The target is a thioredoxin family protein from Oligoflexus.

Target sequence: MNEIQGSEAFQSKIIATGGSFLLDFWGPSCAPCIDLNRALEALENDYHGKLTFVKINADEEIDIATQYGIRGLPTLILIHKGKIVDRWIGVMAMATLKAKLDKALGALM

Starting nanobody, numbered sequentially along the chain rather than by an antibody scheme: EVQLVESGGGLVQTGDSLRLSCAASGSISSIDDVAWFRQAPGKQRELVARVTHDGSAEYADFAKVRFTISRDTAKQTVYLQMSSLRPEDTAVYYCAVTTRPASYWGQGTQVTVSS

Backbone model:
């Protein structure tokens, strides 16, 4: 799972591309984030060509985290064509995560 | 969901003391840790102090002597006592709590230390 570092990379790789992205806001001191990141890495290949997973260290990328109103970790934000489609806070089971992603992607069609 | 409100920041002079407070509200059924973080302009957010579930405290090197974290569980309040403040302590200070599914923090309180 690729990590975005810096506002310029975020703008150019995520916002300006017009694609669909799952943004994973995490932090190294966040124990529940580690569990969610493991689940995302296991699911990533299932969404190849549909949804690109990226992680953003909220302790380092304060400006990005503030822009998206991040007040808790882990936070997942689904972006489509540069706009927020959905968001979820907290670790969840892999089956629940997959169901949420499939429902949200289905709504984009 | 947990909501946190920091207070007690302000403009002070080098050598002054400040006490920051953090009021927690919402669904706070179990809190594993409480912490203070700070973020100076152009810098990454960094840990200042943490109190774990067992009551032990951890401090960053810059805070070990000058700062004290405490919690009052009856009032659902976390404190940071800051002494001997220096201009490099200028930052937004964030209170954070960790629960099993998530960690949360507030909007922060600005501390500005003039020379």
């Amino acid at each position: 799972m690729n990590e975005i570092q810096g506002s310029e990379a975020f703008q150019s790789k995520i916002i300006a591309t017009g694609g669909s992205f799952l943004l994973d806001f995490w932090g190294p001191s966040c124990a529940p984030c580690i569990d969610l990141n493991r689940a995302l890495e296991a699911l990533e290949n299932d969404y190849h060509g549909k949804l690109t997973f990226v992680k953003i260290n909220a302790d380092e990328e304060i400006d990005i985290a503030t822009q998206y109103g991040i007040r808790g970790l882990p936070t997942l934000i689904l972006i489509h064509k540069g706009k927020i489609v959905d968001r979820w806070i907290g670790v969840m089971a892999m089956a629940t995560l997959k169901a949420k992603l499939d429902k949200a992607l289905g709504a984009l069609m | 969901e947990v909501q946190l409100v920091e207070s007690g920041g302000g403009l002070v002079q080098t050598g002054d003391s400040l006490r920051l407070s953090c009021a927690a509200s919402g669904s706070i059924s179990s809190i594993d840790d409480v912490a203070w973080f700070r973020q100076a302009p152009g810098k990454q957010r960094e840990l200042v102090a943490r109190v774990t579930h067992d009551g032990s405290a951890e401090y960053a090197d810059f805070a070990k002597v000058r700062f004290t974290i405490s919690r009052d569980t009856a009032k659902q309040t976390v404190y940071l006592q800051m002494s001997s403040l220096r201009p490099e302590d200028t930052a937004v200070y964030y209170c954070a709590v960790t629960t099993r599914p998530a960690s949360y923090w507030g909007q922060g309180t600005q501390v500005t230390v003039s020379s």

None of these binders has been made or assayed, so every structure and every effect on binding is a prediction.

## Trial 1: R50, T99 and Y104

The nanobody takes R50→T in CDR2 with T99→Y and Y104→D in CDR3, and ranks worse than the starting design. The original side chains only graze the target: R50 at its S29, T99 at its P32, and Y104 at its R71, G72 and I89. The variant has no reliable docked position, so there are no new contacts to interpret, and the loss cannot be assigned to one mutation.

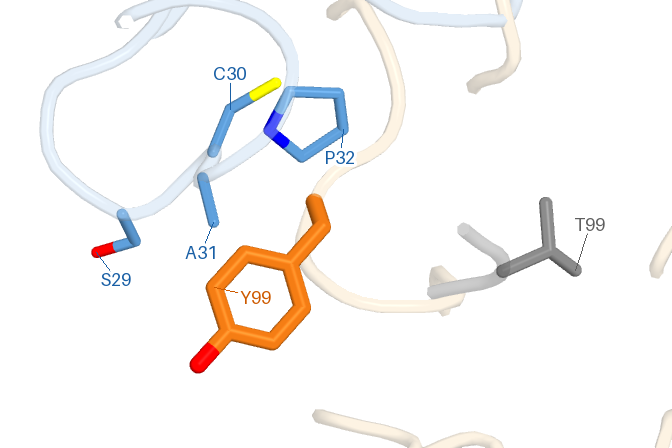
T99→Y, with the variant laid onto the earlier pose, shows the old side chain in gray, the new one in orange and target S29, C30, A31 and P32 in blue. Each close-up shows one of several predicted models, with close polar atoms joined by dashes; the text follows the consensus of the predictions, so the two can differ.

## Trial 2: S103

With S103→M in CDR3, predicted affinity rises sharply. Serine holds target L73 through a hydrogen bond between backbones. Methionine keeps that bond and also packs against target C30, while the nanobody's framework F37 gains contact with target S29. A long, flexible, nonpolar side chain probably suits the cysteine's surface, which serine is too short to cover. This becomes the best design so far.

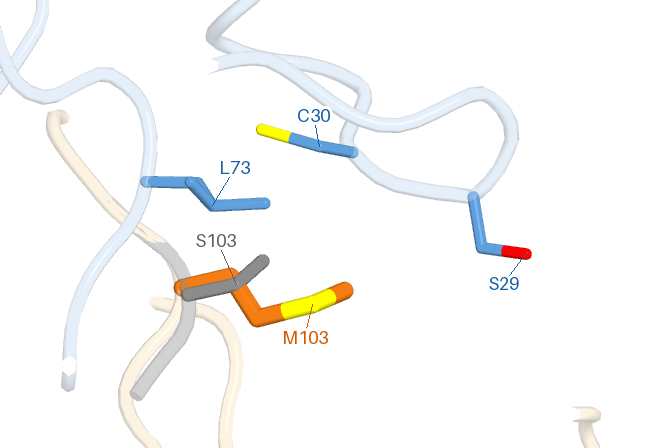
S103→M is shown with target S29, C30 and L73.

## Trial 3: Y104

Y104→N is predicted to bind much more weakly than the best design so far. The CDR3 tyrosine only brushes target R71, G72 and I89, yet with asparagine the nanobody finds no dependable pose. Such light contacts hardly explain the size of the loss, though in this version of the loop the ring may provide useful nonpolar cover.

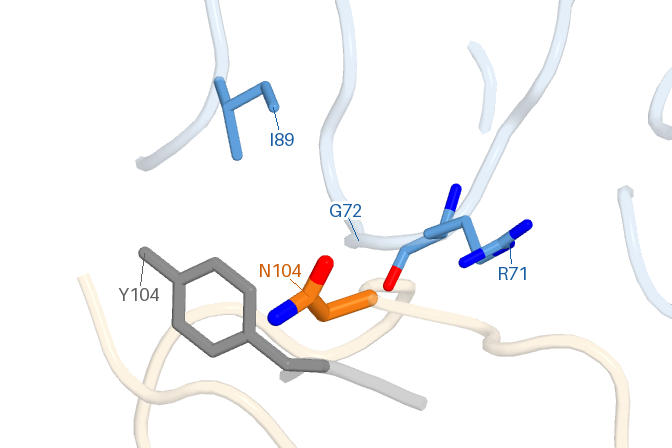
Y104→N, laid onto the earlier pose, is shown near target R71, G72 and I89.

## Trial 4: Y104

Y104→D also ranks far worse. An aspartate might seem a natural partner for nearby target R71, but no trustworthy complex emerges to support a salt bridge. As with asparagine, a short polar group appears to be a poor substitute for the ring in this setting. M103 remains the only change carried forward.

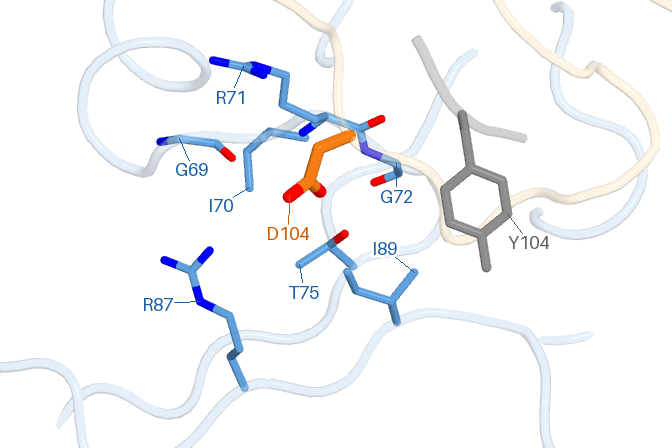
Y104→D, laid onto the earlier pose, is shown with target residues including R71, G72, R87 and I89.

## Trial 5: T99

The CDR3 mutation T99→I is predicted to diminish binding. Threonine lightly touches target P32, whereas isoleucine makes no consistent contact. Elsewhere, nanobody P101 gains packing against target G90 and V91, and framework R45 against target I62. However, R45 loses its salt bridge to target D59, and framework W105 its packing on target G72. The effect is probably indirect, through the way the nanobody sits.

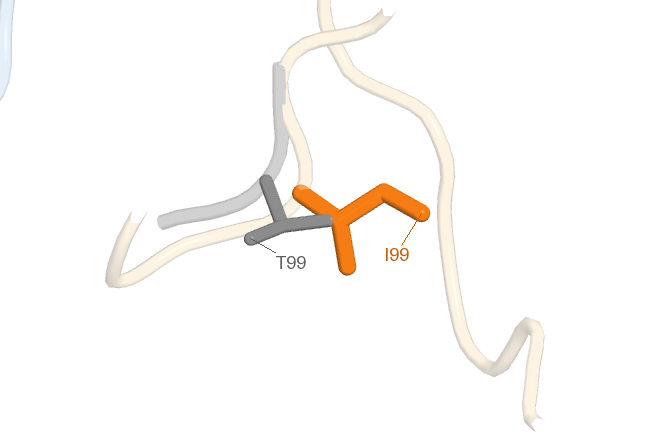
T99→I is shown alone, with no target residue close enough to draw.

## Trial 6: T98, T99 and Y104

Predicted affinity falls when T98→I, T99→L and Y104→F are combined in CDR3. F104 rests against target G72 and I89 more fully than tyrosine does, and nanobody R45 gains contact with target I62. But I98 gives up the threonine's packing on target P32 and merely skims target S29, while L99 has no lasting contact. The losses around P32 may outweigh the gains, though the mutations cannot be judged separately.

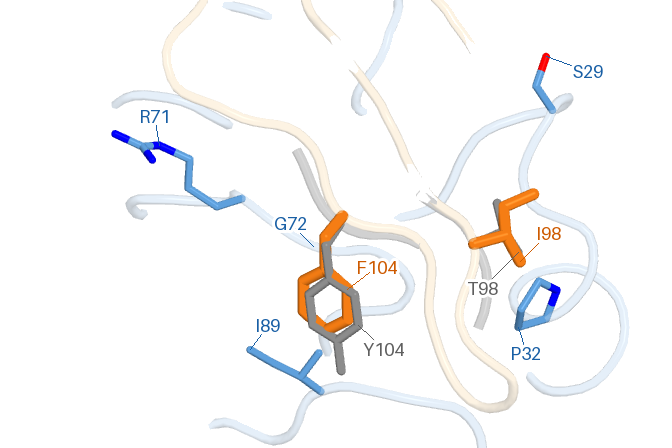
Y104→F and T98→I are shown with target S29, P32, R71, G72 and I89.

## Trial 7: R100, P101 and M103

A variant with R100→K, P101→I and M103→F, all in CDR3, ranks worse. Locally, little seems lost. K100 grazes target P32 and V91 as arginine does, I101 adds packing to the backbone bond with V91, and F103 keeps the contacts with target C30 and L73. Further away, nanobody R45 loses its backbone bond and packing with target D59, and T98 comes off P32. The reshaped loop may fit at the expense of the surrounding interface.

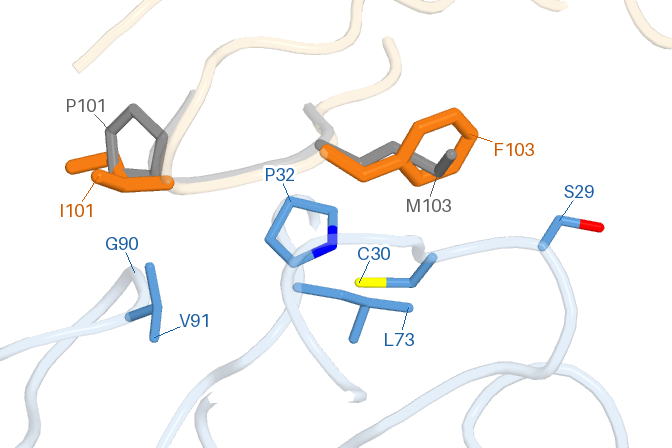
P101→I and M103→F are shown with target residues including C30, P32, L73 and V91.

## Trial 8: R100 and P101

Together, R100→K and P101→Y are predicted to boost binding. Lysine again stays at the fringe of target P32 and V91. Tyrosine preserves the backbone bond to V91 and lays its side chain against that valine, although nanobody R45 loses its salt bridge to target D59. The added packing is a plausible benefit, but neither mutation is isolated here. Both join M103 in the best design so far.

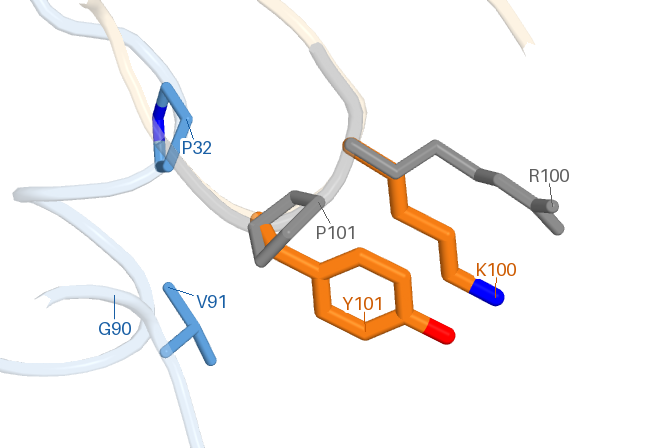
P101→Y and R100→K are shown beside target P32, G90 and V91.

## Trial 9: R50, K100 and A102

R50→D in CDR2, with K100→A and A102→L in CDR3, gives much lower predicted affinity. Where alanine only skims target P32, L73, P74 and G90, L102 packs against target G72, L73 and I89. A100 keeps the lysine's faint contacts, D50 loses the arginine's touch on target S29, and framework Q107 leaves target R71. These changes do not account for so large a drop. Removing two positive charges and adding a negative one may matter.

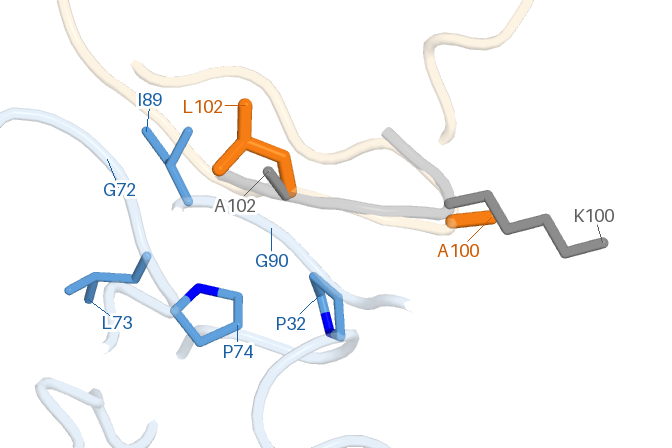
A102→L and K100→A are shown with target residues including P32, G72, L73 and I89.

## Trial 10: Y101

Y101→H leaves predicted affinity essentially unchanged. Histidine retains the backbone bond to target V91 but not the tyrosine's packing on it. That packing therefore seems dispensable, at least when another aromatic ring occupies the position. The best design so far keeps Y101.

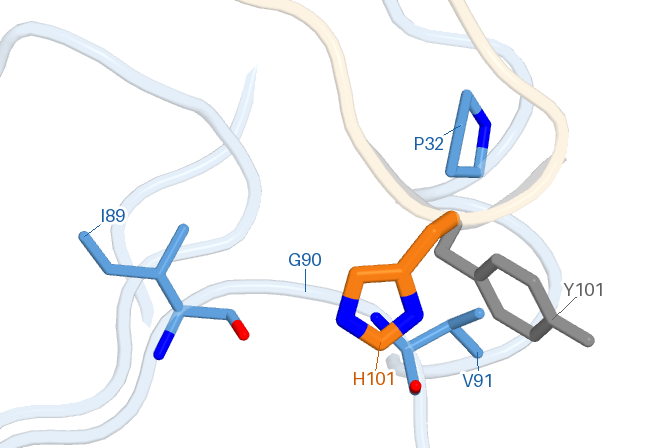
Y101→H is shown with target P32, I89, G90 and V91.

## Trial 11: R50 and Y101

The pair R50→N and Y101→N is predicted to bind far more weakly. N50 no longer reaches target S29, and N101 keeps only the backbone bond to target V91. Histidine loses the same packing without penalty, so the contacts alone are no explanation. Either asparagine lacks something a ring provides, or R50 matters more than its slight contact suggests, or both.

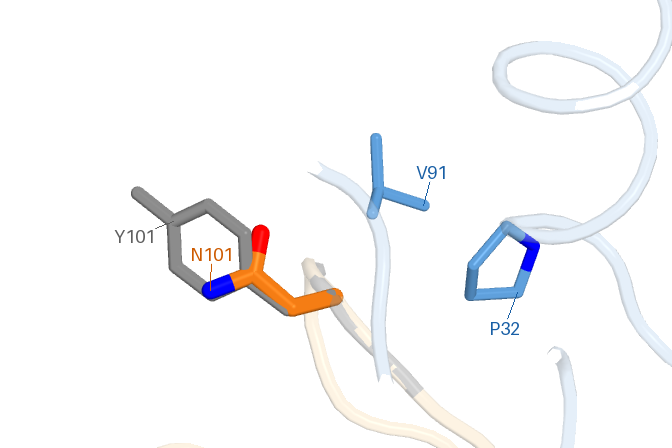
Y101→N is shown with target P32 and V91.

## Trial 12: Y101 and M103

With Y101→F and M103→F, the design ranks far worse. F101 reproduces the tyrosine's bond and packing with target V91. F103 keeps the backbone bond to target L73 but loses the methionine's packing on target C30. That points toward position 103, where a rigid ring may adapt less readily than methionine, although F101 could also contribute.

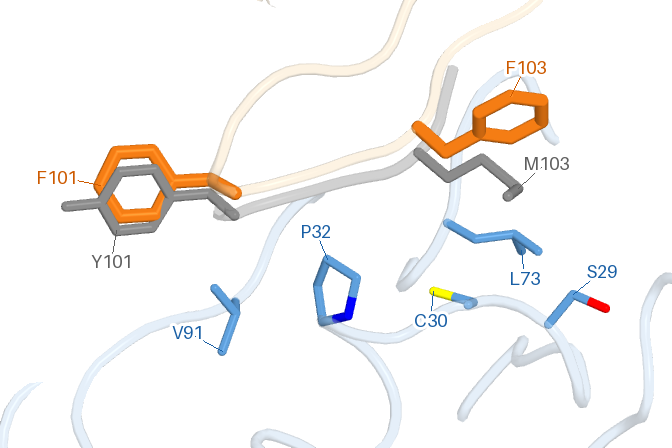
M103→F and Y101→F are shown with target S29, C30, P32, L73 and V91.

## Trial 13: D32, A102 and Y104

Predicted affinity rises with D32→N in CDR1 plus A102→L and Y104→N in CDR3. Neither aspartate nor asparagine at nanobody position 32 makes steady contact. L102 again packs against target G72, L73 and I89. Y104, which in the preceding best design packs on I89, gives way to an asparagine that only brushes target R71 and G72. Nanobody Q107 loses its contact with R71.

Y104→N is very costly in trial 3, and A102→L belongs to the losing set in trial 9. One reading is that leucine takes over the covering of I89, making a large residue at 104 unnecessary or even crowded. Removing the charge at 32 could help too. All three mutations enter the best design so far.

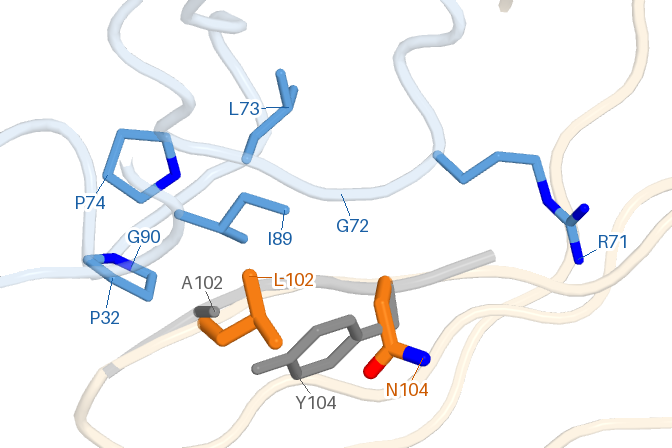
A102→L and Y104→N are shown with target residues including R71, G72, L73 and I89.

## Trial 14: R50, Y101 and N104

Combining R50→K, Y101→F and N104→R is predicted to diminish binding. K50 loses the light touch on target S29, F101 matches the tyrosine's contacts with target V91, and R104 skirts target R71 and G72 just as asparagine does. The contacts say little about the cause. Placing a positive charge near R71 could be unfavorable, but that mutation is not tested alone.

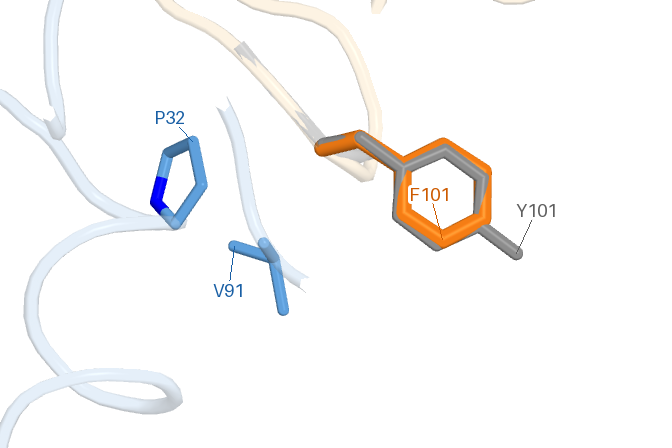
Y101→F is shown beside target P32 and V91.

## Trial 15: M103

M103→A makes predicted affinity fall steeply. The backbone bond to target L73 survives, while the packing on target C30 disappears. This single mutation mirrors trial 2: both alanine and serine seem too short, which strongly suggests that the methionine side chain itself matters.

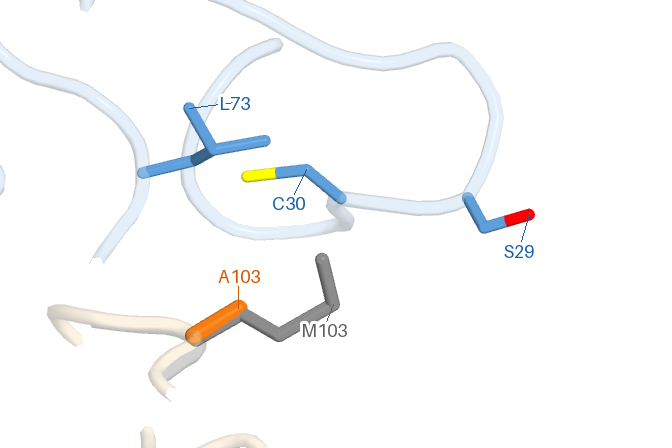
M103→A is shown with target S29, C30 and L73.

## Trial 16: Y101, L102 and M103

The CDR3 set Y101→I, L102→A and M103→F ranks far worse. I101 retains the contacts with target V91, and F103 those with target C30 and L73. A102, however, gives up the leucine's packing on target G72, L73 and I89, only grazing target P32 and L73, and the nanobody shifts on the target. With neither L102 nor Y104 present, I89 may be left uncovered. F103 could add to the cost, since touching C30 does not guarantee a good fit.

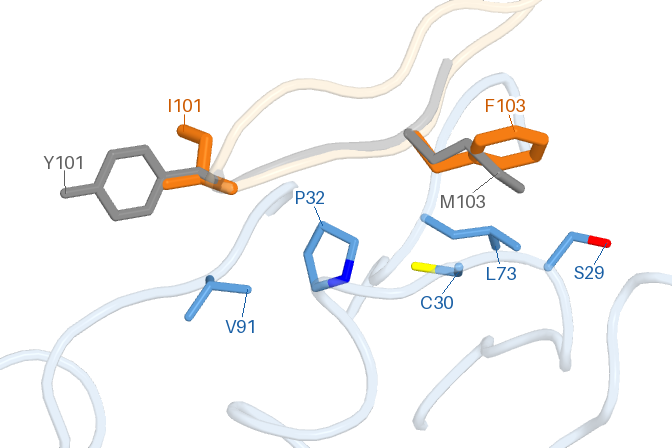
Y101→I and M103→F are shown with target S29, C30, P32, L73 and V91.

## Trial 17: Y101

With Y101→P, predicted affinity is much lower. Tyrosine both bonds to and packs against target V91, whereas the proline variant yields no reliable pose. Proline makes that backbone bond in the starting design, so it is not inherently incompatible with this site. Its constrained backbone may be harder to accommodate now that the neighboring residues have changed.

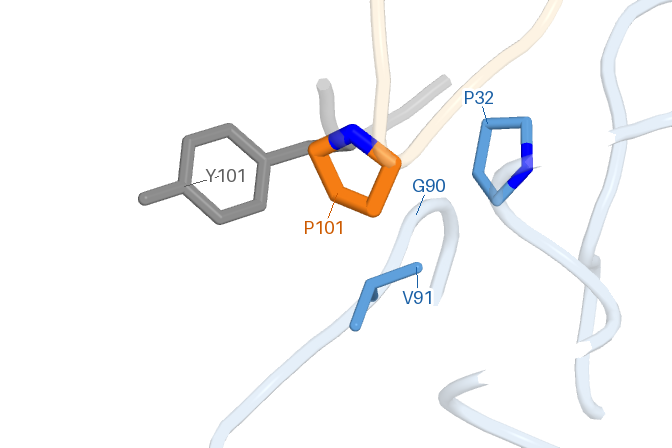
Y101→P, laid onto the earlier pose, is shown near target P32, G90 and V91.

## What the predictions favor

The best design overall comes from trial 13 and carries D32→N, R100→K, P101→Y, A102→L, S103→M and Y104→N. It ranks far better than the starting nanobody, and its interface is predicted with confidence.

Final sequence: EVQLVESGGGLVQTGDSLRLSCAASGSISSINDVAWFRQAPGKQRELVARVTHDGSAEYADFAKVRFTISRDTAKQTVYLQMSSLRPEDTAVYYCAVTTKYLMNWGQGTQVTVSS

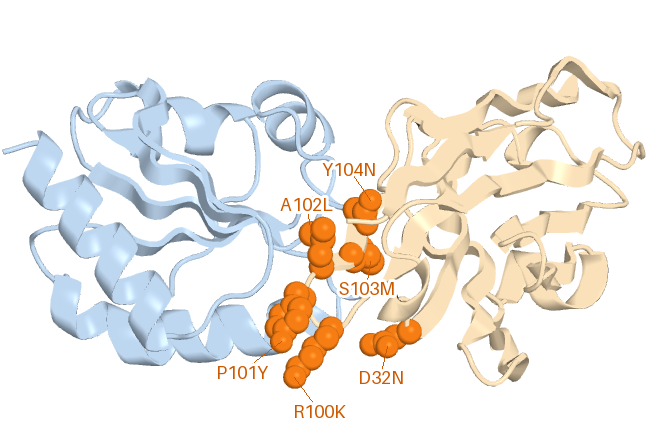
The final complex shows the target in pale blue and the nanobody in pale orange, with side chains that differ from the start as orange spheres.

The predictions favor a binder that forms backbone hydrogen bonds with target V91, L73 and R71, here from nanobody positions 101, 103 and 105, and surrounds them with nonpolar packing. The clearest preference is for a long, flexible methionine at 103 against target C30. Position 101, beside V91, does about equally well with tyrosine or histidine. Target I89 appears to need cover, from leucine at 102 or an aromatic ring at 104, and the best design pairs L102 with a small, neutral N104.

Around this core, nanobody T98 rests on target P32, and W105 lies along target I70 to L73. Framework F37, Q39, Q44 and R45 meet target S29, I62, E60 and D59, respectively, although these framework positions are never varied.

The predictions argue against short side chains at 103, isoleucine at 99, proline at 101 in the remodelled loop, and a small polar residue at 104 while 102 is alanine. Phenylalanine at 103, larger residues at 98 and replacements for R50 appear only in losing combinations, so they are best avoided too, though the evidence against each is less direct.